Client: What surface of the target does this nanobody cover?

Consultant: The target is odorant-binding protein 16 from Tenebrio molitor. The nanobody lies across a loop near its N-terminus, the helix that follows and part of the next helix, and reaches a loop near the C-terminus. All structures and binding outcomes here are predictions, with no affinity measurements behind them.

Client: These are the sequences, numbered sequentially along each chain rather than by an antibody scheme.

Target: MRHLVLIVATVIASTQAVLTDKQIQQLQKHTKVCRAETGVSLELIAKARNGDFADDLKLKEHFLCVGKRFGLATESGQIDLHVLRNRVRKATASEEETDNIVSKCVVKKDTPRETFFELSKCIHVNLPDFAPGD

Starting nanobody: QVQLVETGGGLVQAGGSLRLSCATSGFDIEYFAMGWYRQAPGKERELVASISMFGSTNYADSVKGRFTISRDNAKNTISLEMNSLKPDDTAVYYCNIIFGGGRPRDNWGQGTQVTVSS

Modelled complex:
Amino acid sequence: MRHLVLIVATVIASTQAVLTDKQIQQLQKHTKVCRAETGVSLELIAKARNGDFADDLKLKEHFLCVGKRFGLATESGQIDLHVLRNRVRKATASEEETDNIVSKCVVKKDTPRETFFELSKCIHVNLPDFAPGD
Amino acid sequence: QVQLVETGGGLVQAGGSLRLSCATSGFDIEYFAMGWYRQAPGKERELVASISMFGSTNYADSVKGRFTISRDNAKNTISLEMNSLKPDDTAVYYCNIIFGGGRPRDNWGQGTQVTVSS
């Protein structure tokens, strides 16, 4: 029971999408560049991919860096709502579901870094099939 | 392109040992969890061992204590040491990338046949 419940909960709450070969290559490329830029550990990244989003500055900077490279954030660090909405739509069944998730997950925080980190957590929980690249 | 090539299978007597190897190209394994799956005739493919990005391992109950998964990020390979082999271990073995929830990448290599005779 516990292992079954954890597997189901992990799939729903902490699951990363099954990626295409192209998306695998994009993700590792951006992850490599952004790890060099921020100094974040692979351990923290691996935990976040499984739903454990540590309150760590380097991890938050990493998510923003990767977000910029995927075009989800502008160079100034602001969420690009047009790009985000388009990417969310690819993982939803309808425009209504898309609008609901975007409105739920785009919440301004004190800094662009915090705003994007909270977006990333919210997407992880609410849209397990979301892929950050095109 | 992402490619995974399994080797090291063969015919072995019960109680014997084999070491499987997975050579990968087109991506760096250090950024992904990896695993070994197997598929026996007439059965669904099952995960037998996994290893996280940071080296944490997990095993199916049927192989615990007998199989050991390892990764070599510098060589871009993963391995499966199989000891105390049983006829029930007879299967085609596949390596793959593991995403969240234990879900494998949708593409599979040719696999490597392991046959354990009594």

What does F99T do, in the binder's CDR3?

Consultant: It ranks lower than the starting design. F99 rests against the target's V18, L19 and I24, whereas threonine reaches only L19. A small polar side chain probably covers this hydrophobic patch poorly. The binder's E30 also loses its salt bridge to the target's R35.

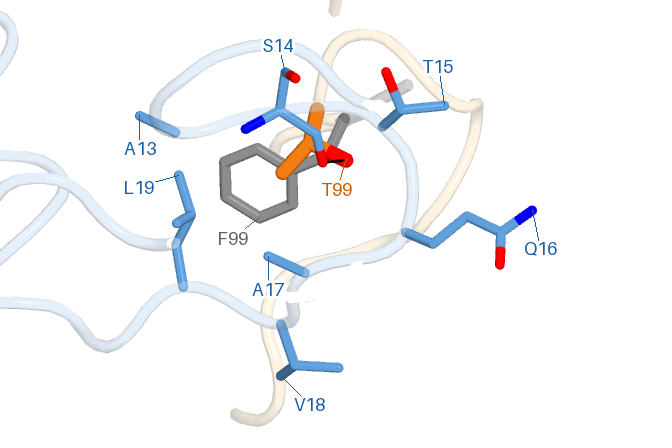
F99T beside target residues A13 to L19, with the old side chain gray, the new one orange and the target's residues blue. Here and below, any dashes link polar atoms that lie close in one sampled model; the text follows the consensus of the predictions, so the two can differ.

Client: And P104G, further along CDR3?

Consultant: The prediction is about level, so the starting design remains the current lead. Proline only grazes the target's V18. With glycine the pose shifts and a backbone hydrogen bond forms to the target's L19, but the binder's F99 trades V18 and I24 for L27 and R49. Gains and losses may cancel.

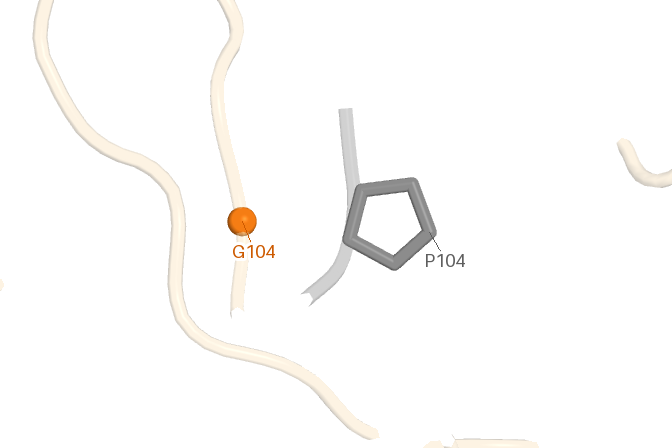
P104G, with no target residue near enough to be drawn.

Client: What about R105E, next door?

Consultant: It comes out far behind in the prediction. R105 forms a salt bridge with the target's D21, and glutamate would put like charges together there. Repulsion is a plausible cause, though the mutant has no reliable modelled pose to inspect.

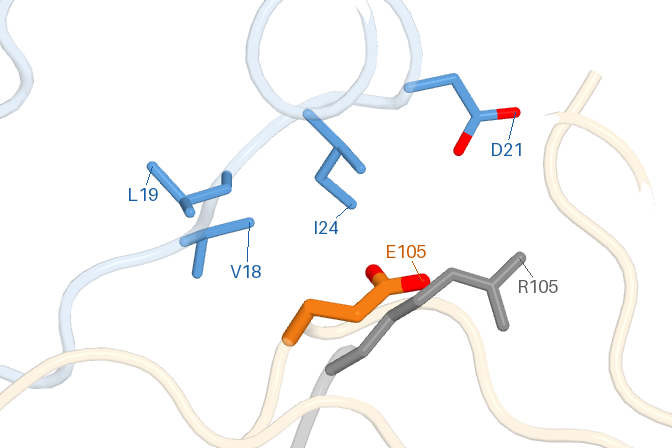
R105E with the target's V18, L19, D21 and I24.

Client: How does F99S fare?

Consultant: It is expected to hurt. Serine replaces the ring's hydrophobic contacts with hydrogen bonds to the target backbone at A17 and L19. The pose moves, bringing the binder's D106 near the target's D21, another negative charge. As with threonine, a hydroxyl seems a poor substitute for the ring.

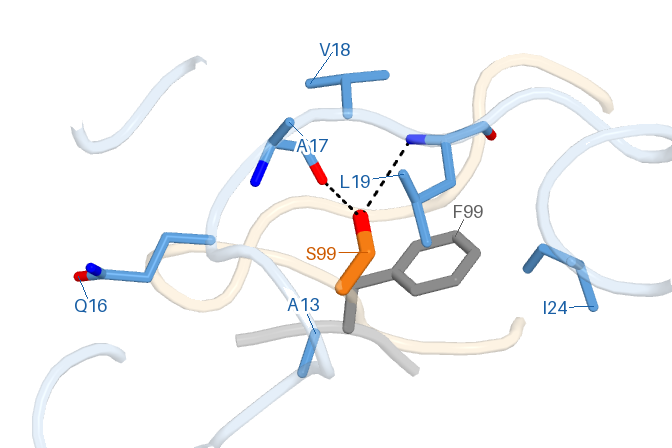
F99S with the target's A13, Q16 to L19, and I24.

Client: What happens with F54L, in CDR2?

Consultant: This mutant ranks higher and becomes the current lead. Leucine lies against the target's E43 and A46, just as phenylalanine does. The pose shifts and the binder's E30 loses its salt bridge to R35, so that bridge looks dispensable. The contacts don't explain the gain.

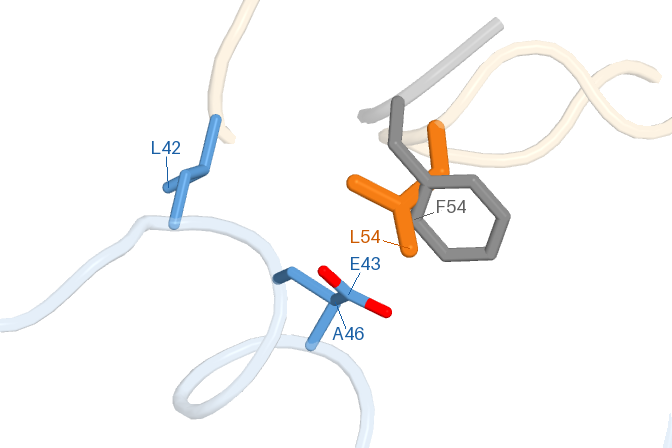
F54L with the target's L42, E43 and A46.

Client: And R105Y on top of that?

Consultant: It comes out ahead in the prediction, making F54L/R105Y the current lead. Arginine pairs with the target's D21 and touches I24. Tyrosine hydrogen-bonds to D21 and lies against T20, D21 and I24, so it may succeed by keeping a polar partner for the aspartate while covering more surface. The pose also shifts: the binder's V2 gains a backbone hydrogen bond to D21 and its F32 reaches the target's L27, while its R103 loses a salt bridge to D129.

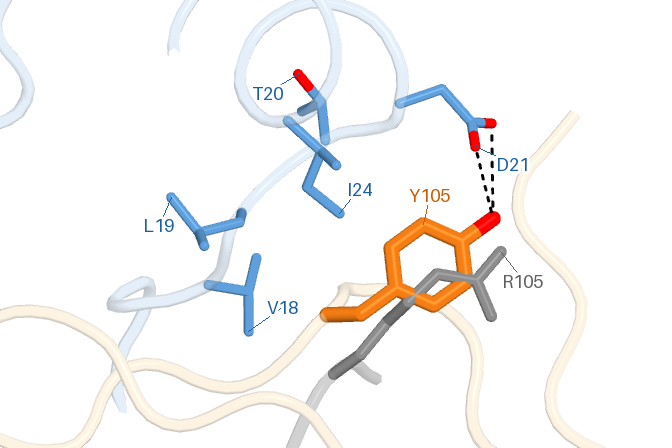
R105Y with the target's V18 to D21 and I24.

Client: What does F99E do in this background?

Consultant: It ranks lower than the current lead. F99 now touches the target's L19, L27 and R49. Glutamate keeps both leucine contacts and forms a salt bridge with R49, but placing a charge against leucines probably costs more than the bridge returns.

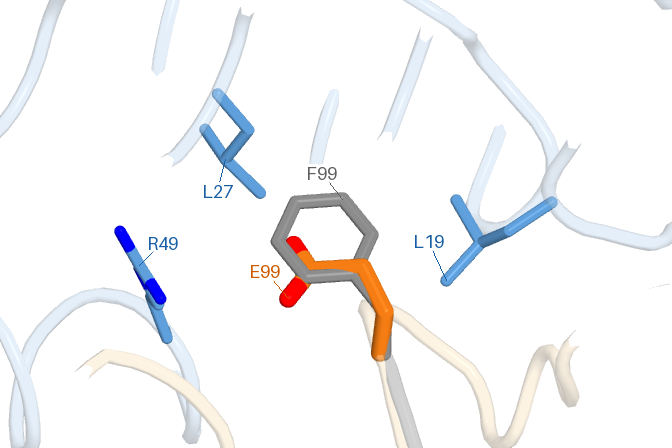
F99E with the target's L19, L27 and R49.

Client: How about Y31W, in CDR1?

Consultant: It ranks about the same, and tyrosine stays. Both rings lie along the target's Q28, T31, K32 and L42, and both residues make a backbone hydrogen bond to R49. Tryptophan also reaches R35, while the binder's V2 loses its hydrogen bond to D21. There seems to be room for a larger ring, but no clear reward.

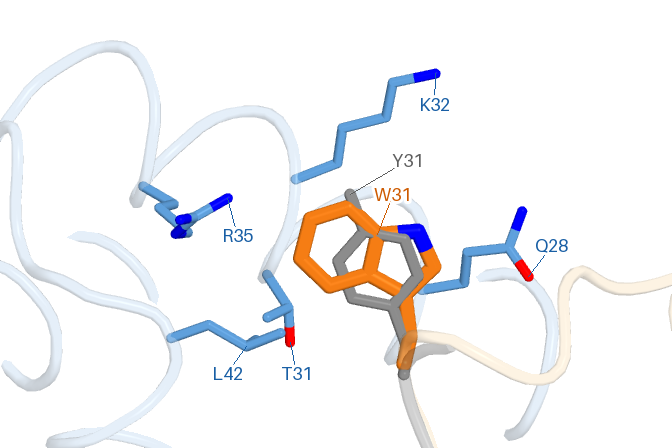
Y31W with the target's Q28, T31, K32, R35 and L42.

Client: And M53P, in CDR2?

Consultant: That mutation is expected to hurt. The long, flexible methionine spans the target's L42, A46 and R49, while proline touches only A46. The binder's neighbouring L54 loses A46 as well. Shorter reach is a likely cause, and proline may also constrain the loop.

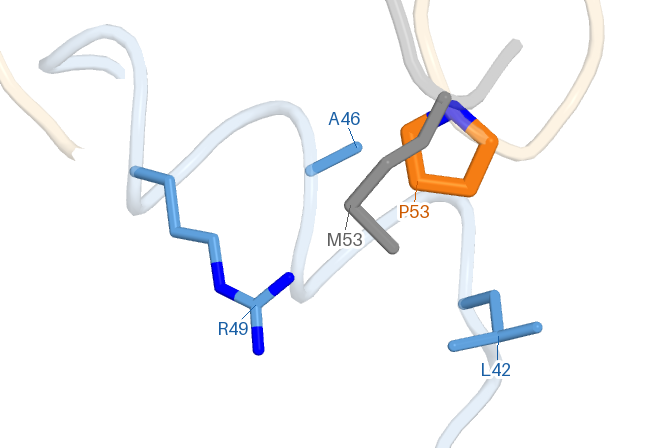
M53P with the target's L42, A46 and R49.

Client: What does P104W give?

Consultant: A mutant that comes out behind in the prediction. In the current lead, P104 touches the target's V18 and makes a backbone hydrogen bond with L19. Tryptophan keeps both and adds a backbone bond with A17, so the contacts don't account for the drop. Its bulk may not suit the loop's shape.

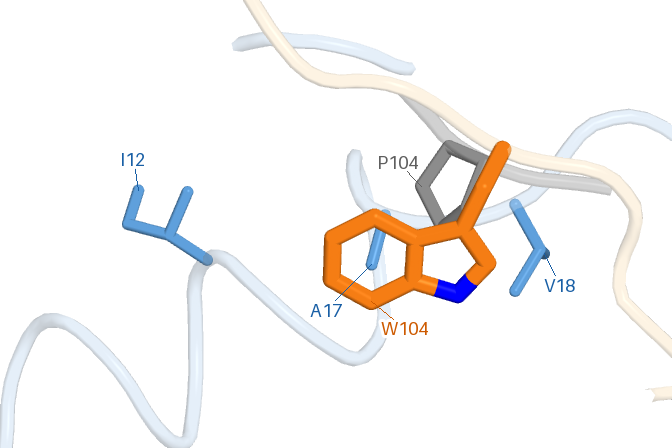
P104W with the target's I12, A17 and V18.

Client: And D106Y, toward the end of CDR3?

Consultant: It ranks lower. D106 sits against the target's V18 and forms a backbone hydrogen bond with L19. Tyrosine loses that bond and only brushes V18 and D21. The bond involves no side chain, so the ring presumably disturbs how the backbones line up.

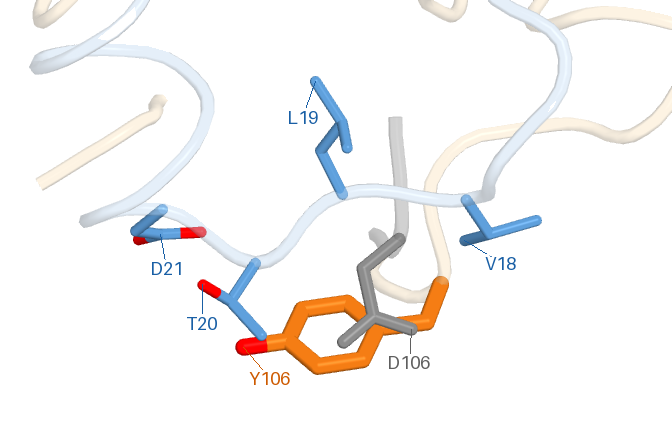
D106Y with the target's V18 to D21.

Client: What about L54Y?

Consultant: It is expected to help, and the current lead becomes F54Y/R105Y relative to the start. Tyrosine touches the same target residues as leucine, E43 and A46, while the binder's M53 gains I45. Since leucine outranks phenylalanine, a ring alone isn't the explanation. The hydroxyl may suit this partly charged surface, although no hydrogen bond from it is modelled.

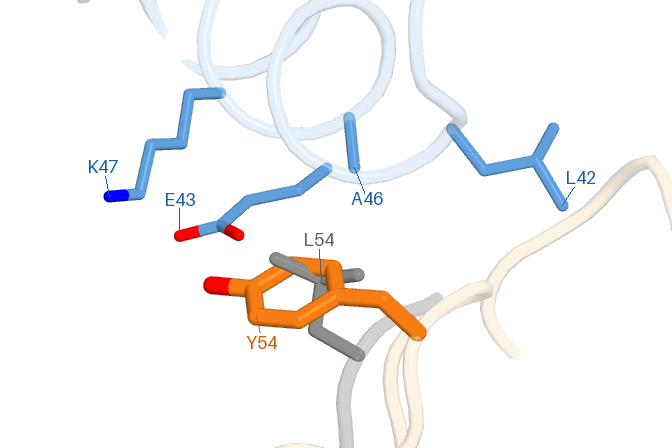
L54Y with the target's L42, E43, A46 and K47.

Client: How does Y31K compare?

Consultant: It ranks far lower, with no dependable pose predicted. Y31 lies along the target's Q28, T31 and K32, with its backbone bonded to R49. Lysine would remove the flat ring and bring a positive charge near K32 and R49. Either could matter, and both fit tryptophan being tolerated.

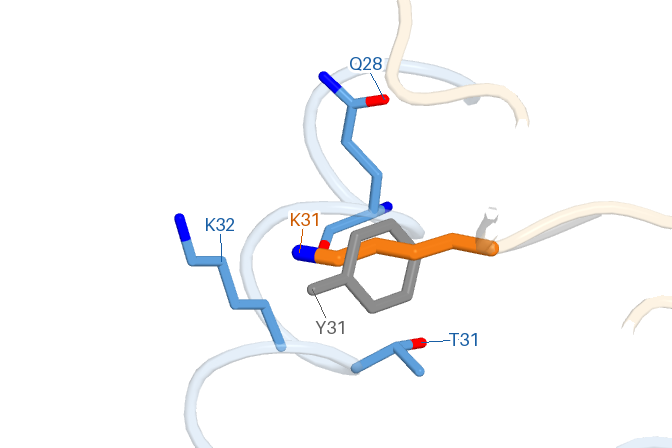
Y31K laid onto the earlier design's pose, with the target's Q28, T31 and K32.

Client: And F27Y, also in CDR1?

Consultant: The prediction is essentially unchanged, so phenylalanine stays. Either ring rests on the target's I24, and the added hydroxyl finds no new partner.

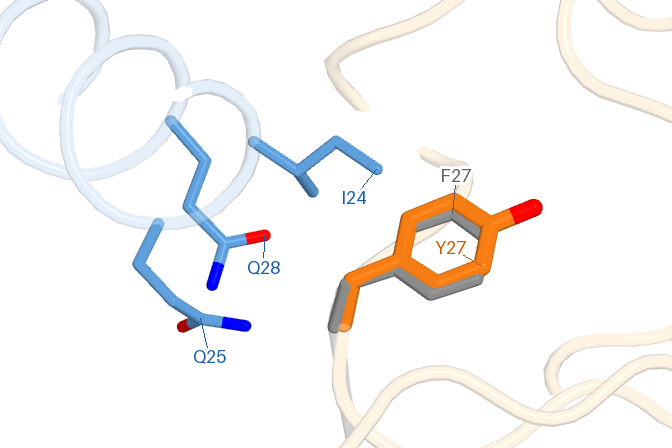
F27Y with the target's I24, Q25 and Q28.

Client: What happens with I97Y, at the base of CDR3?

Consultant: It comes out far behind in the prediction. Isoleucine and tyrosine both touch the target's I24, so the contacts don't explain the fall. Crowding is one possibility, since the binder's V2, F27, F32 and Y105 already gather around that residue.

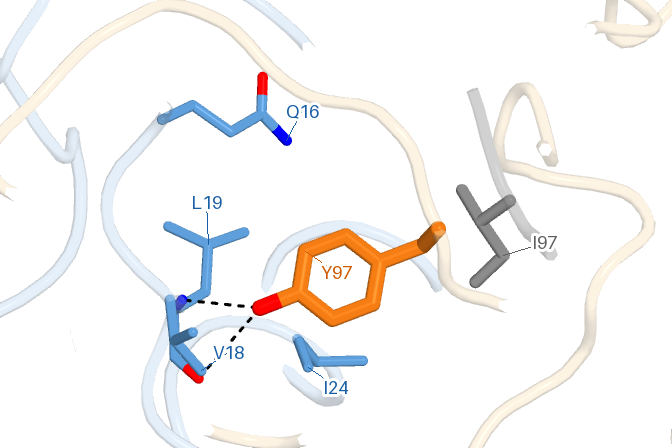
I97Y with the target's Q16, V18, L19 and I24.

Client: And P104D?

Consultant: It is expected to hurt. Aspartate keeps the backbone bond with the target's L19 and adds one with A17, but gives up proline's contact with V18. The binder's F32 and F99 both lose the target's L27. Tryptophan makes the same A17 bond and also falls behind, so extra backbone pairing evidently doesn't guarantee a gain.

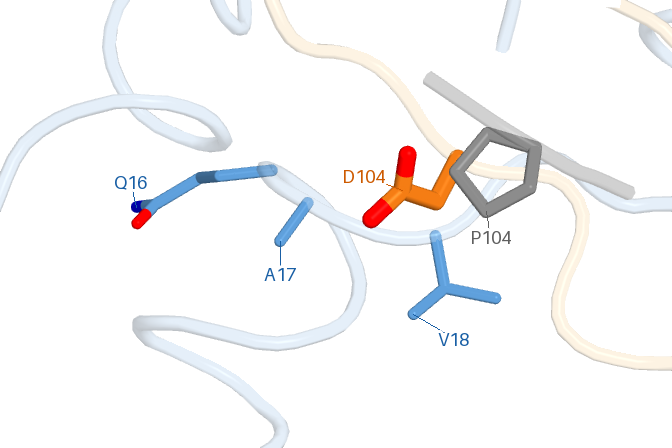
P104D with the target's Q16, A17 and V18.

Client: What does G101D do, in the middle of CDR3?

Consultant: The mutant ranks lower. Glycine lightly skims the target's R49 and N50, whereas aspartate forms a salt bridge with the target's R2. The binder's R103 regains its bridge to D129, but I97 loses I24, and F99 moves from L27 and R49 to V18 and I24. The loop seems to settle less favorably despite the charge pairs.

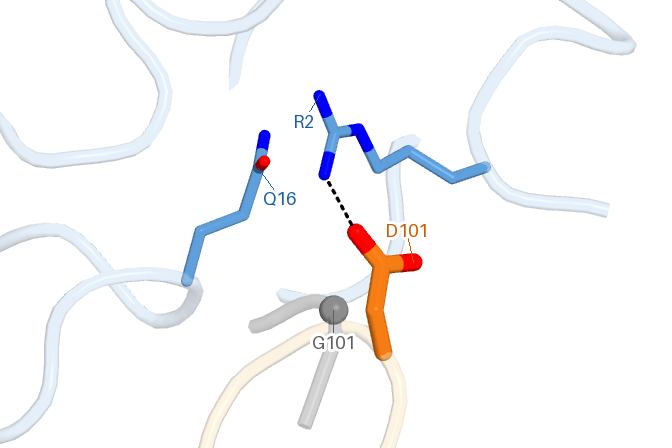
G101D with the target's R2 and Q16.

Client: Which design is best overall?

Consultant: F54Y/R105Y, which ranks far higher than the start and has a confidently predicted interface.

Its sequence: QVQLVETGGGLVQAGGSLRLSCATSGFDIEYFAMGWYRQAPGKERELVASISMYGSTNYADSVKGRFTISRDNAKNTISLEMNSLKPDDTAVYYCNIIFGGGRPYDNWGQGTQVTVSS

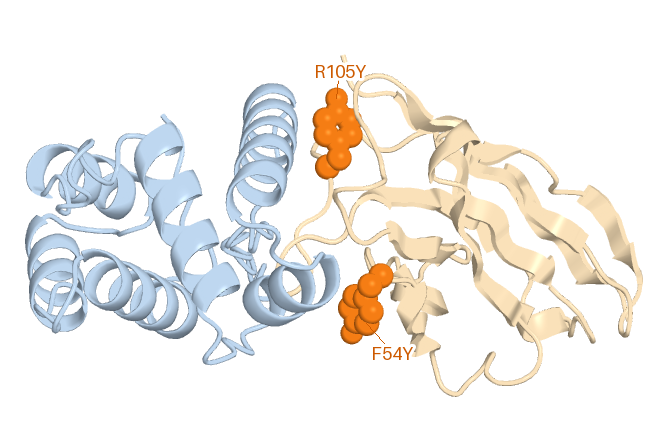
The final complex, with the target pale blue, the binder pale orange and the side chains that differ from the start as orange spheres.

Client: So what does this target want from a binder?

Consultant: The predictions favor hydrophobic and aromatic cover around the target's L19, I24 and L27. On the binder, that means phenylalanine at 99, compact isoleucine at 97 and either tested ring at 27. Tyrosine is preferred at 105, where it covers I24 and hydrogen-bonds to the target's D21. Proline at 104 and aspartate at 106 support backbone pairing with the target's L19, and 101 does better as glycine than aspartate.

Further along, binder position 31 favors tyrosine or tryptophan against the target's Q28, T31 and K32. Methionine at 53 supplies the reach across L42 to R49, and tyrosine is the best tested choice at 54, against E43 and A46.

The largest predicted penalties come from glutamate at 105, lysine at 31 and tyrosine at 97. The predictions also disfavor small polar or acidic residues at 99, proline at 53, tryptophan or aspartate at 104 and tyrosine at 106. New salt bridges at 99 and 101 both accompany lower rankings, so a charge pair alone is a poor reason to expect tighter binding here.